# Substitutions in a minibinder against a PH domain-containing protein

The target is a PH domain-containing protein from Euteleostomi.

Target sequence: MQDCRVFSHNQLSGNLLRKFKNSNGWQKLWVVFTNFSLFFYKSHQDDYPLASLPLLGYSVTIPSDSENIHKDYVFKLHFKSHVYYFRSESEYSFERWMEVIRSATTSASRNQVPSRKETSPY

Starting binder sequence: DEDEDEDSDEINKKIAAKLKKLLAKKGAKYAAKGPPLSGSLSVLIALFNEMFIDEGMNSLDILDEIYNEIKSQ

Folding the sequences together gives this model.
């Protein structure tokens, strides 16, 4: 897998840890943000993602103390009943991911410029 | 810090193996009709969405189900 620095719309890639649901475990993943979606790979050398998450409709927030997550640099993606926790390993990475994801999720109706012609069927 | 990298690497290998097995089952059905499993990223995304959209699950939720299955053994 290559460094996925695609030059259209807020692209970012790097490692994040994702919380396993109903567990204290965290899954380290290589994450690529492109086409308003996150793609999750076992490592940056893999050709096949383990999962994906389209971000349309999602909100990004910092979890509250009542959520009992005792880690630094954690953010939460939430849409209806879907809640996913991610954390970065540094403040810098956290701020970059928050900036990119917040920008994507607050553009609710795809207020993209007209340059998206052959967009992301996938 | 403790076991996050090593635990994640080992657990990710197990998850990937089970996921690949699950996709092969579905891929054999789709291979009679469509694209190979080792296709582009777009094909993998389409297969993920096709397999699980009727269950109201994102593909991340499938990872959690596989993880829970591994932990329950």
């Amino acid at each position: 897998m290559q460094d996925c620095r695609v030059f259209s719309h807020n692209q970012l890639s790097g490692n994040l840890l994702r919380k396993f649901k109903n567990s204290n475990g965290w899954q380290k993943l290589w994450v690529v943000f492109t086409n308003f979606s996150l793609f999750f790979y076992k490592s940056h050398q893999d050709d096949y993602p383990l999962a994906s998450l389209p971000l349309l409709g999602y909100s990004v927030t910092i979890p509250s103390d009542s959520e009992n997550i005792h880690k630094d640099y954690v953010f939460k993606l939430h849409f209806k009943s879907h809640v996913y926790y991610f954390r970065s390993e540094s403040e810098y990475s956290f701020e970059r991911w928050m900036e990119v994801i917040r920008s994507a999720t607050t553009s609710a109706s795809r207020n993209q410029v007209p340059s998206r012609k052959e967009t992301s069927p996938y | 810090d403790e076991d996050e990298d090593e635990d994640s690497d080992e657990i990710n290998k197990k998850i990937a193996a089970k996921l690949k097995k699950l996709l092969a089952k579905k891929g054999a059905k789709y291979a009679a009709k469509g694209p190979p499993l080792s296709g582009s990223l777009s094909v993998l995304i389409a297969l993920f969405n096709e397999m699980f959209i009727d269950e109201g699950m994102n593909s991340l939720d499938i990872l959690d189900e596989i993880y829970n299955e591994i932990k329950s053994q």

All structures and outcomes here are predicted by a model, and none comes from an experiment.

## Round 1: leucine 44 to lysine, asparagine 58 to aspartate, serine 59 to asparagine

With the starting design as the baseline, what do these substitutions in the binder's helices 2 and 3 and the loop between them do?

Result: By the model, binding is about as likely as before, so the baseline stays. Lys44 gives up leucine's contact with target Tyr48 and Pro49, and Asp58 loses the hydrogen bonds to target Tyr58 and Tyr84. Asn59 still bonds to target Ser52, through its backbone. The binder repositions and its Leu37 meets target Trp30 and His44, which may offset the losses.

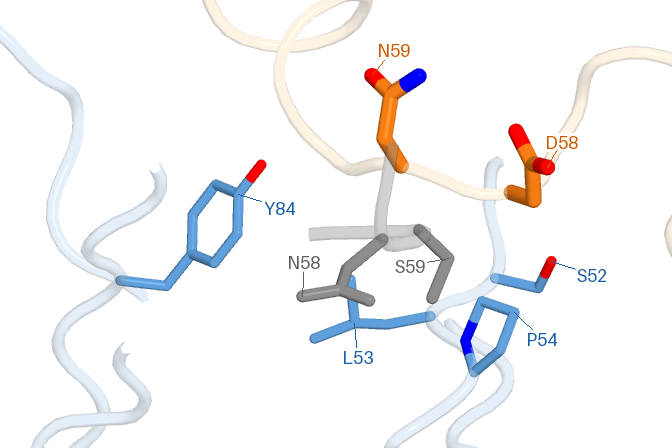
Asparagine 58 to aspartate and serine 59 to asparagine near target Ser52, Leu53 and Tyr84, with old side chains gray, new ones orange and target residues blue. Each close-up shows one of several predicted models, with close polar atoms joined by dashes; only those that persist from model to model count as bonds in the text.

## Round 2: phenylalanine 48 to tyrosine, leucine 60 to glutamine

What happens when helices 2 and 3 each gain a polar group?

Result: The model finds the variant about as likely to bind, and the baseline stands. Binder Leu60 nestles among target Arg18, Phe40, Ala51, Leu53 and Tyr84. Glutamine keeps the aromatic contacts and adds hydrogen bonds to target Arg18 and Ser52, perhaps repaying the lost hydrophobic contact. Binder residue 48 only grazes the target in either form.

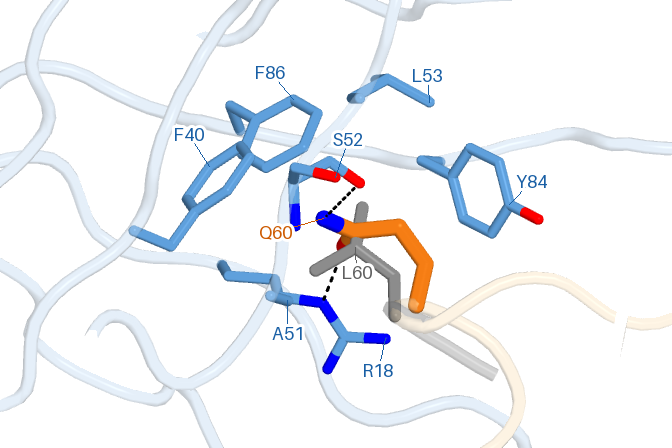
Leucine 60 to glutamine among target Arg18, Phe40, Ser52 and Tyr84.

## Round 3: asparagine 12 to glutamine, alanine 16 to arginine, asparagine 49 to glutamate

How do longer side chains fare in helices 1 and 2?

Result: This variant is far less likely to bind, by the model, and is dropped. It has no reliable placement on the target. In the baseline, binder Asn12 hydrogen-bonds to target Gln27 and Lys28, Ala16 lies against target Lys42, and Asn49 makes no lasting contact. Arginine could crowd and repel Lys42, though no substitution is isolated.

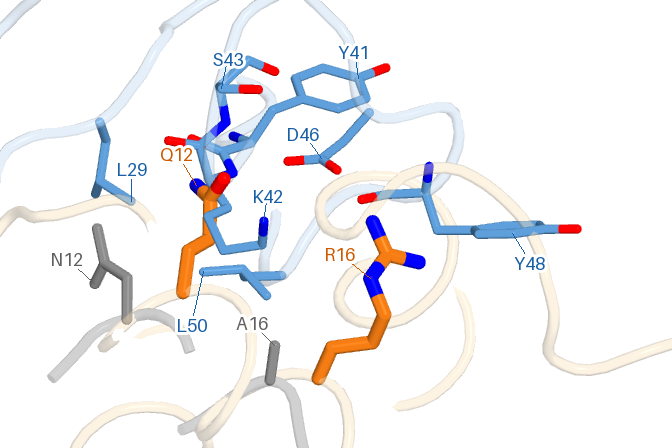
Asparagine 12 to glutamine and alanine 16 to arginine, overlaid on the earlier pose near target Tyr41, Lys42 and Asp46.

## Round 4: leucine 41 to tyrosine, leucine 63 to tryptophan

What if aromatic rings replace these leucines in helices 2 and 3?

Result: Binding becomes much less likely in the model, so the baseline holds. No dependable complex emerges. Binder Leu63 normally rests on target Leu50 and Ala51, while Leu41 brushes target Tyr41 and Pro49. Either ring may be too bulky.

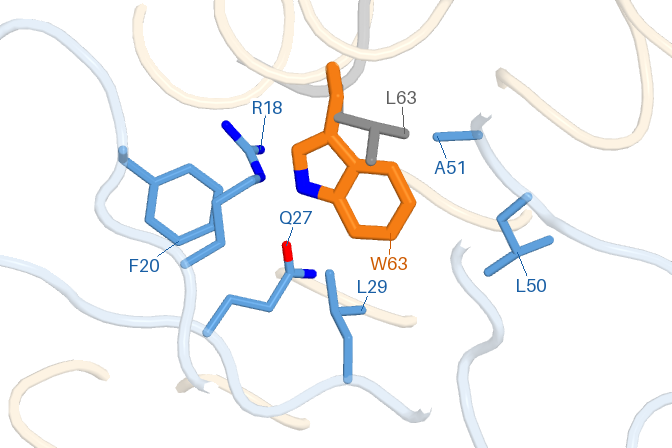
Leucine 63 to tryptophan near target Arg18, Phe20, Leu50 and Ala51.

## Round 5: leucine 63 to methionine, aspartate 64 to serine

How does helix 3 take these neighboring substitutions?

Result: The model rates the variant more likely to bind, and it becomes the baseline. Flexible Met63 keeps contact with target Leu50 but leaves Ala51. Ser64 trades the salt bridge to target Arg18 for a hydrogen bond and adds contact with target Phe20. The binder also resettles, with Glu4 forming backbone bonds to target Asn24 and Trp26. That pairing may contribute, but neither substitution can be credited alone.

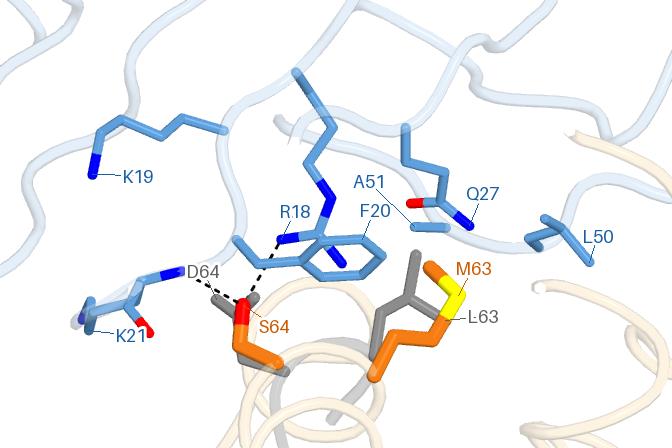
Leucine 63 to methionine and aspartate 64 to serine near target Arg18, Phe20, Lys21 and Leu50.

## Round 6: glutamate 4 to tyrosine, isoleucine 45 to leucine, serine 64 to aspartate

What follows from changing the N-terminal loop and helix 2 while returning aspartate to helix 3?

Result: By the model, this design is more likely to bind, and all three substitutions enter the baseline. Tyr4 retains the backbone pairing and adds contact with target Asn24 and Gly25. Leu45 touches target Leu50, as isoleucine does. Asp64 restores the salt bridge to target Arg18. Since binder residue 64 changes in opposite directions in two favorable rounds, its own contribution remains uncertain.

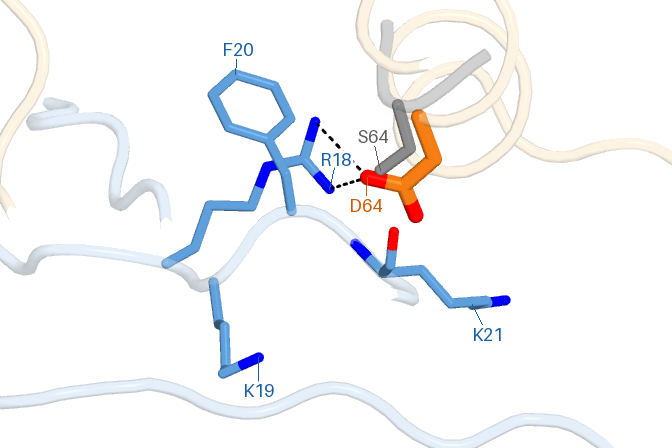
Serine 64 to aspartate beside target Arg18, Phe20 and Lys21.

## Round 7: serine 8 to lysine, leucine 60 to valine, methionine 63 to leucine

What comes of a positive charge in helix 1 and shorter side chains in helix 3?

Result: The modelled likelihood of binding falls sharply, and the baseline is kept. Lys8 swaps a hydrogen bond to target Lys28 for a salt bridge to target Asp46. Val60 loses target Ala51 and the backbone bond to Arg18, while Leu63 leaves target Leu50. The binder moves and its N-terminal loop sheds contacts, suggesting that the new bridge cannot repay the wider disruption.

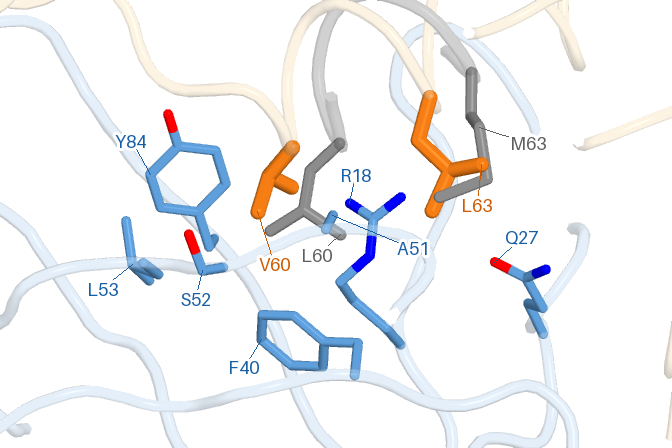
Leucine 60 to valine and methionine 63 to leucine near target Arg18, Phe40, Ala51 and Tyr84.

## Round 8: leucine 45 to phenylalanine, tyrosine 67 to glutamine

What if helix 2 gains a ring and helix 3 loses one?

Result: The model considers binding far less likely, and neither substitution is kept. Phe45 spreads beyond target Leu50 to Pro49, Ala51 and Ser52. Gln67 stays on target Phe20, leaves Ser23 and bonds to Gln27. However, the binder shifts and its Asp3 loses target Trp26, so the local gains may come at the expense of overall fit.

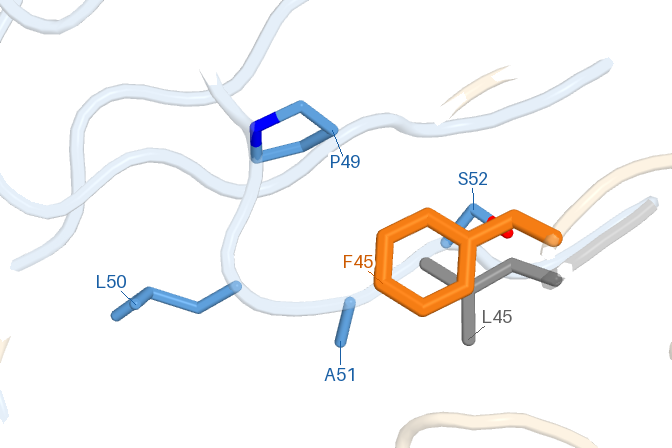
Leucine 45 to phenylalanine beside target Pro49, Leu50, Ala51 and Ser52, with the old binder overlaid on the new pose.

## Round 9: isoleucine 11 to asparagine, asparagine 58 to histidine, tyrosine 67 to phenylalanine

How do substitutions in helix 1, helix 3 and the loop before helix 3 combine?

Result: This combination is much less likely to bind, by the model, leaving the baseline in place. Its position on the target is unresolved. In the baseline, binder Ile11 and Tyr67 both touch target Phe20, and Asn58 bonds to the backbone of target Ser52. Polar asparagine may suit Phe20 poorly, but the cause cannot be singled out.

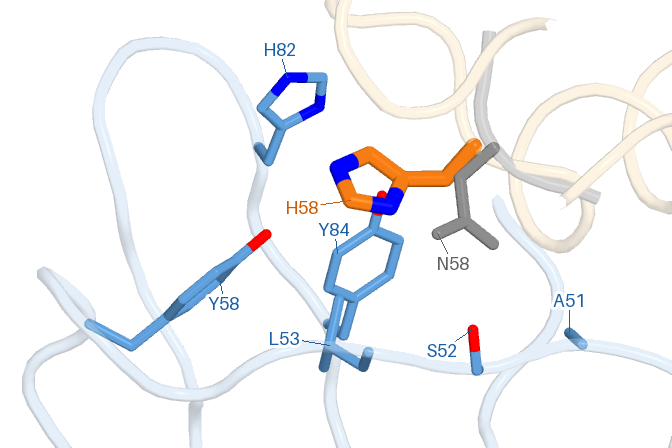
Asparagine 58 to histidine near target Ser52, His82 and Tyr84.

## Round 10: serine 40 to aspartate, isoleucine 53 to glycine

Do these loop positions, neither in lasting contact with the target, matter?

Result: Binding is more likely, by the model, and both substitutions join the baseline. Asp40 forms a salt bridge with target Lys42, despite the like charge of target Asp46 nearby. Gly53 stays clear of the target but could ease the loop's turn. The bridge is a plausible explanation, though it is not tested alone.

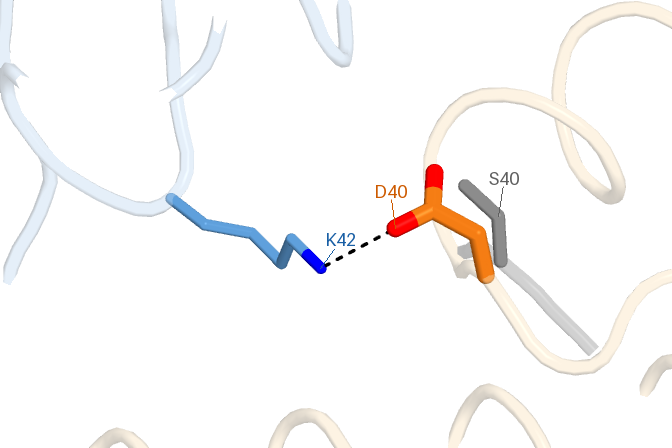
Serine 40 to aspartate beside target Lys42.

## Round 11: isoleucine 11 to methionine, alanine 46 to glycine

What do these more flexible residues do in helices 1 and 2?

Result: The model leaves the likelihood of binding essentially unchanged, so the baseline remains. Met11 touches target Phe20 more lightly than isoleucine, and Gly46 loses a faint contact with target Tyr48. Both losses appear tolerable, perhaps helped by binder Glu6 meeting target Trp26.

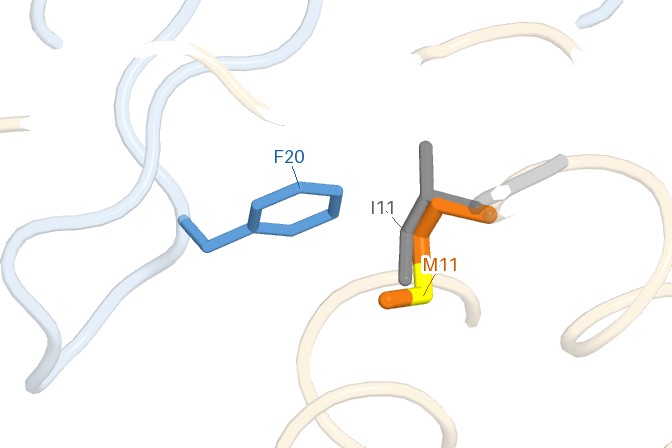
Isoleucine 11 to methionine beside target Phe20.

## Round 12: aspartate 3 to tryptophan, tyrosine 67 to phenylalanine

How do more hydrophobic residues fare in the N-terminal loop and helix 3?

Result: The variant is less likely to bind, by the model, and is set aside. Binder Asp3 bonds to target Trp26 and touches Lys71, whereas Trp3 holds neither. Neighboring Tyr4 also loses target Asn24 and Gly25. Phe67 preserves tyrosine's contacts with target Phe20 and Ser23, making the loosened loop the likelier cause.

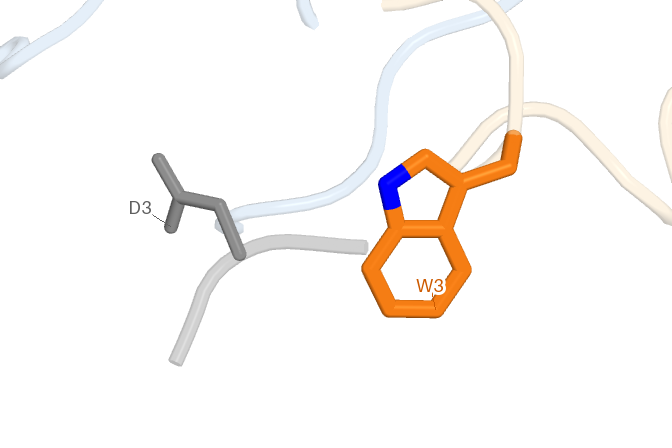
Aspartate 3 to tryptophan, with the old binder overlaid on the new pose and no target residue close enough to draw.

## Round 13: leucine 41 to isoleucine, leucine 60 to glutamine, asparagine 68 to tryptophan

How does glutamine 60 behave with different partners in helices 2 and 3?

Result: In the model, binding is less likely, and the baseline stays. Ile41 loosens contact with target Leu50, and Trp68 forfeits asparagine's hydrogen bond to the backbone of target Lys21. Gln60 loses target Tyr84 and makes none of its round 2 hydrogen bonds, so its acceptability may depend on context.

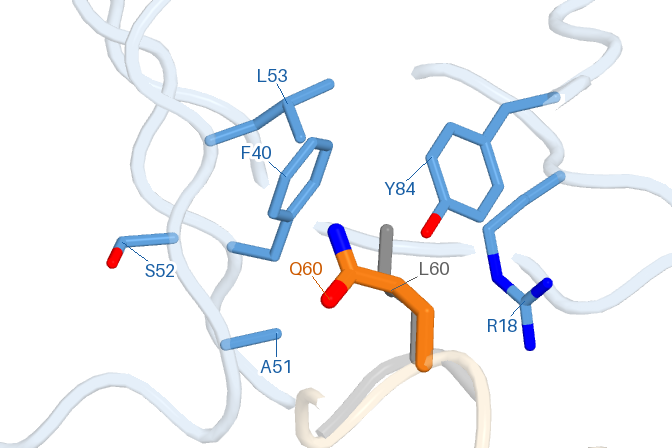
Leucine 60 to glutamine among target Arg18, Phe40, Ala51 and Tyr84.

## Round 14: aspartate 5 to glutamine, leucine 45 to tyrosine, aspartate 61 to isoleucine

What if the N-terminal loop and helix 3 each lose an acid while helix 2 gains a ring?

Result: The model makes binding far less likely, and the baseline carries on. No trustworthy arrangement is found. Gln5 cannot reproduce aspartate's salt bridge to target Arg87, nor Ile61 its hydrogen bond to target Tyr84. Tyr45 may also crowd the space by target Leu50. Any of these could contribute.

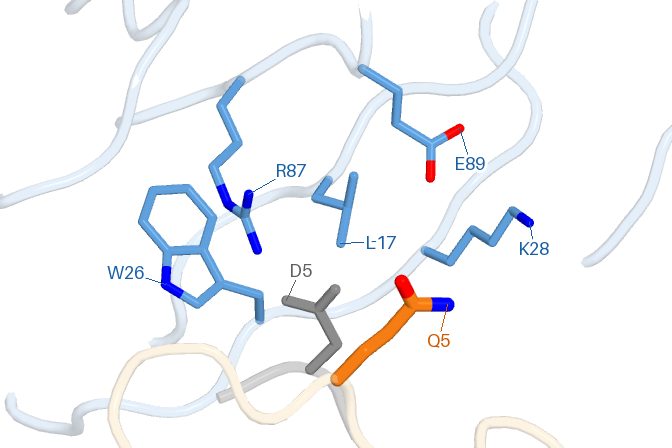
Aspartate 5 to glutamine near target Leu17, Trp26 and Arg87.

## Round 15: leucine 45 to proline, asparagine 58 to alanine

What happens with proline in helix 2 and a smaller residue before helix 3?

Result: By the model, this pair is much less likely to bind, so it is discarded. Pro45 meets target Phe39 instead of Leu50, and Ala58 loses the hydrogen bond to target Ser52. The binder reorients, breaking its Asp40 bridge to target Lys42. Proline lacks a backbone hydrogen-bond donor and may distort the helix.

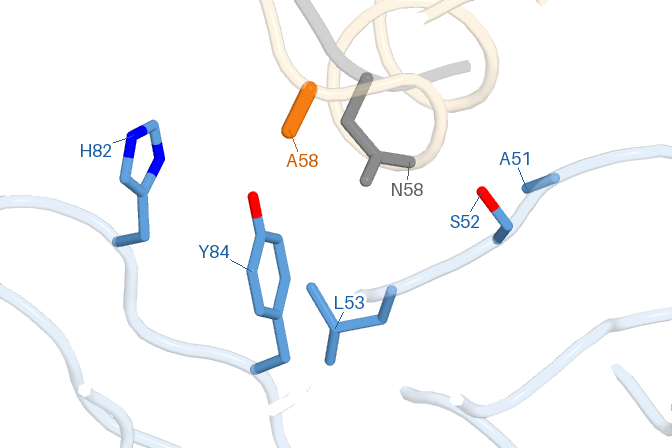
Asparagine 58 to alanine near target Ser52, His82 and Tyr84.

## Round 16: leucine 41 to serine, serine 59 to histidine, aspartate 64 to asparagine

How do these polar replacements in helices 2 and 3 fare?

Result: The modelled likelihood of binding drops steeply, and the baseline is retained. Ser41 loses target Leu50, while His59 keeps serine's contacts. Asn64 reduces the salt bridge with target Arg18 to a hydrogen bond, and the displaced binder loses its bridge to target Lys42. Neutral serine is tolerated at position 64 in round 5, so losing Leu41 may matter more.

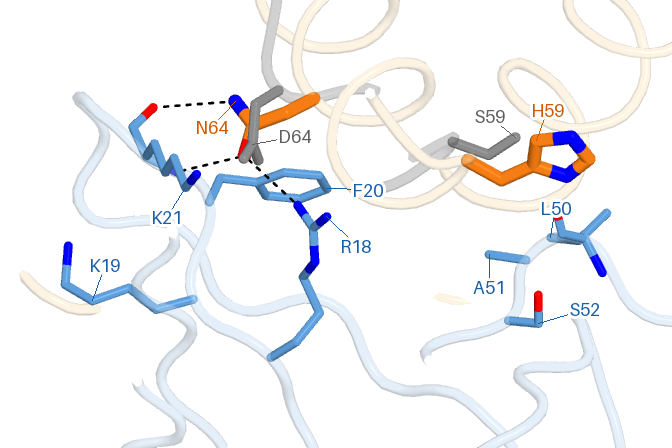
Serine 59 to histidine and aspartate 64 to asparagine near target Arg18, Lys21, Leu50 and Ala51.

## What the predictions favor

The best design comes from round 10. By the model, it is far more likely to bind than the start, with a confidently predicted interface. Its new residues are Tyr4, Asp40, Leu45, Gly53 and Met63.

Final binder sequence: DEDYDEDSDEINKKIAAKLKKLLAKKGAKYAAKGPPLSGDLSVLLALFNEMFGDEGMNSLDIMDEIYNEIKSQ

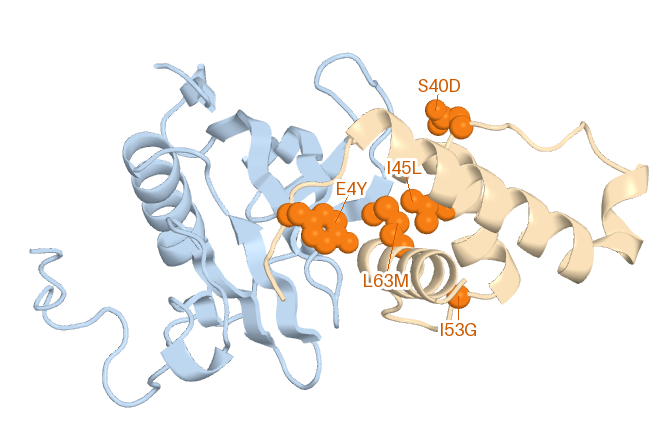
The final complex, with the target pale blue, the binder pale orange and side chains that differ from the start as orange spheres.

The predictions favor medium-sized hydrophobic side chains at the center: binder Leu41, Leu45 and Met63 against target Leu50, and Leu60 among target Arg18, Phe40, Ala51 and Tyr84. Target Phe20 is covered by binder Ile11, Ile15 and an aromatic residue at 67.

Around this core, they favor acids facing the target's positive residues: binder Asp5 with Arg87, Asp40 with Lys42 and Asp64 with Arg18, although serine also serves at 64. Compact polar residues at binder positions 8, 12, 58, 61 and 68 supply hydrogen bonds. The N-terminal loop, with Asp3 and Tyr4, pairs along target Asn24 to Trp26.

With the caution that every round combines substitutions, the predictions argue against large rings at binder positions 3, 41, 45 and 63, proline in helix 2, shorter side chains at 41 and 60, and new local contacts that pull the rest of the binder out of place.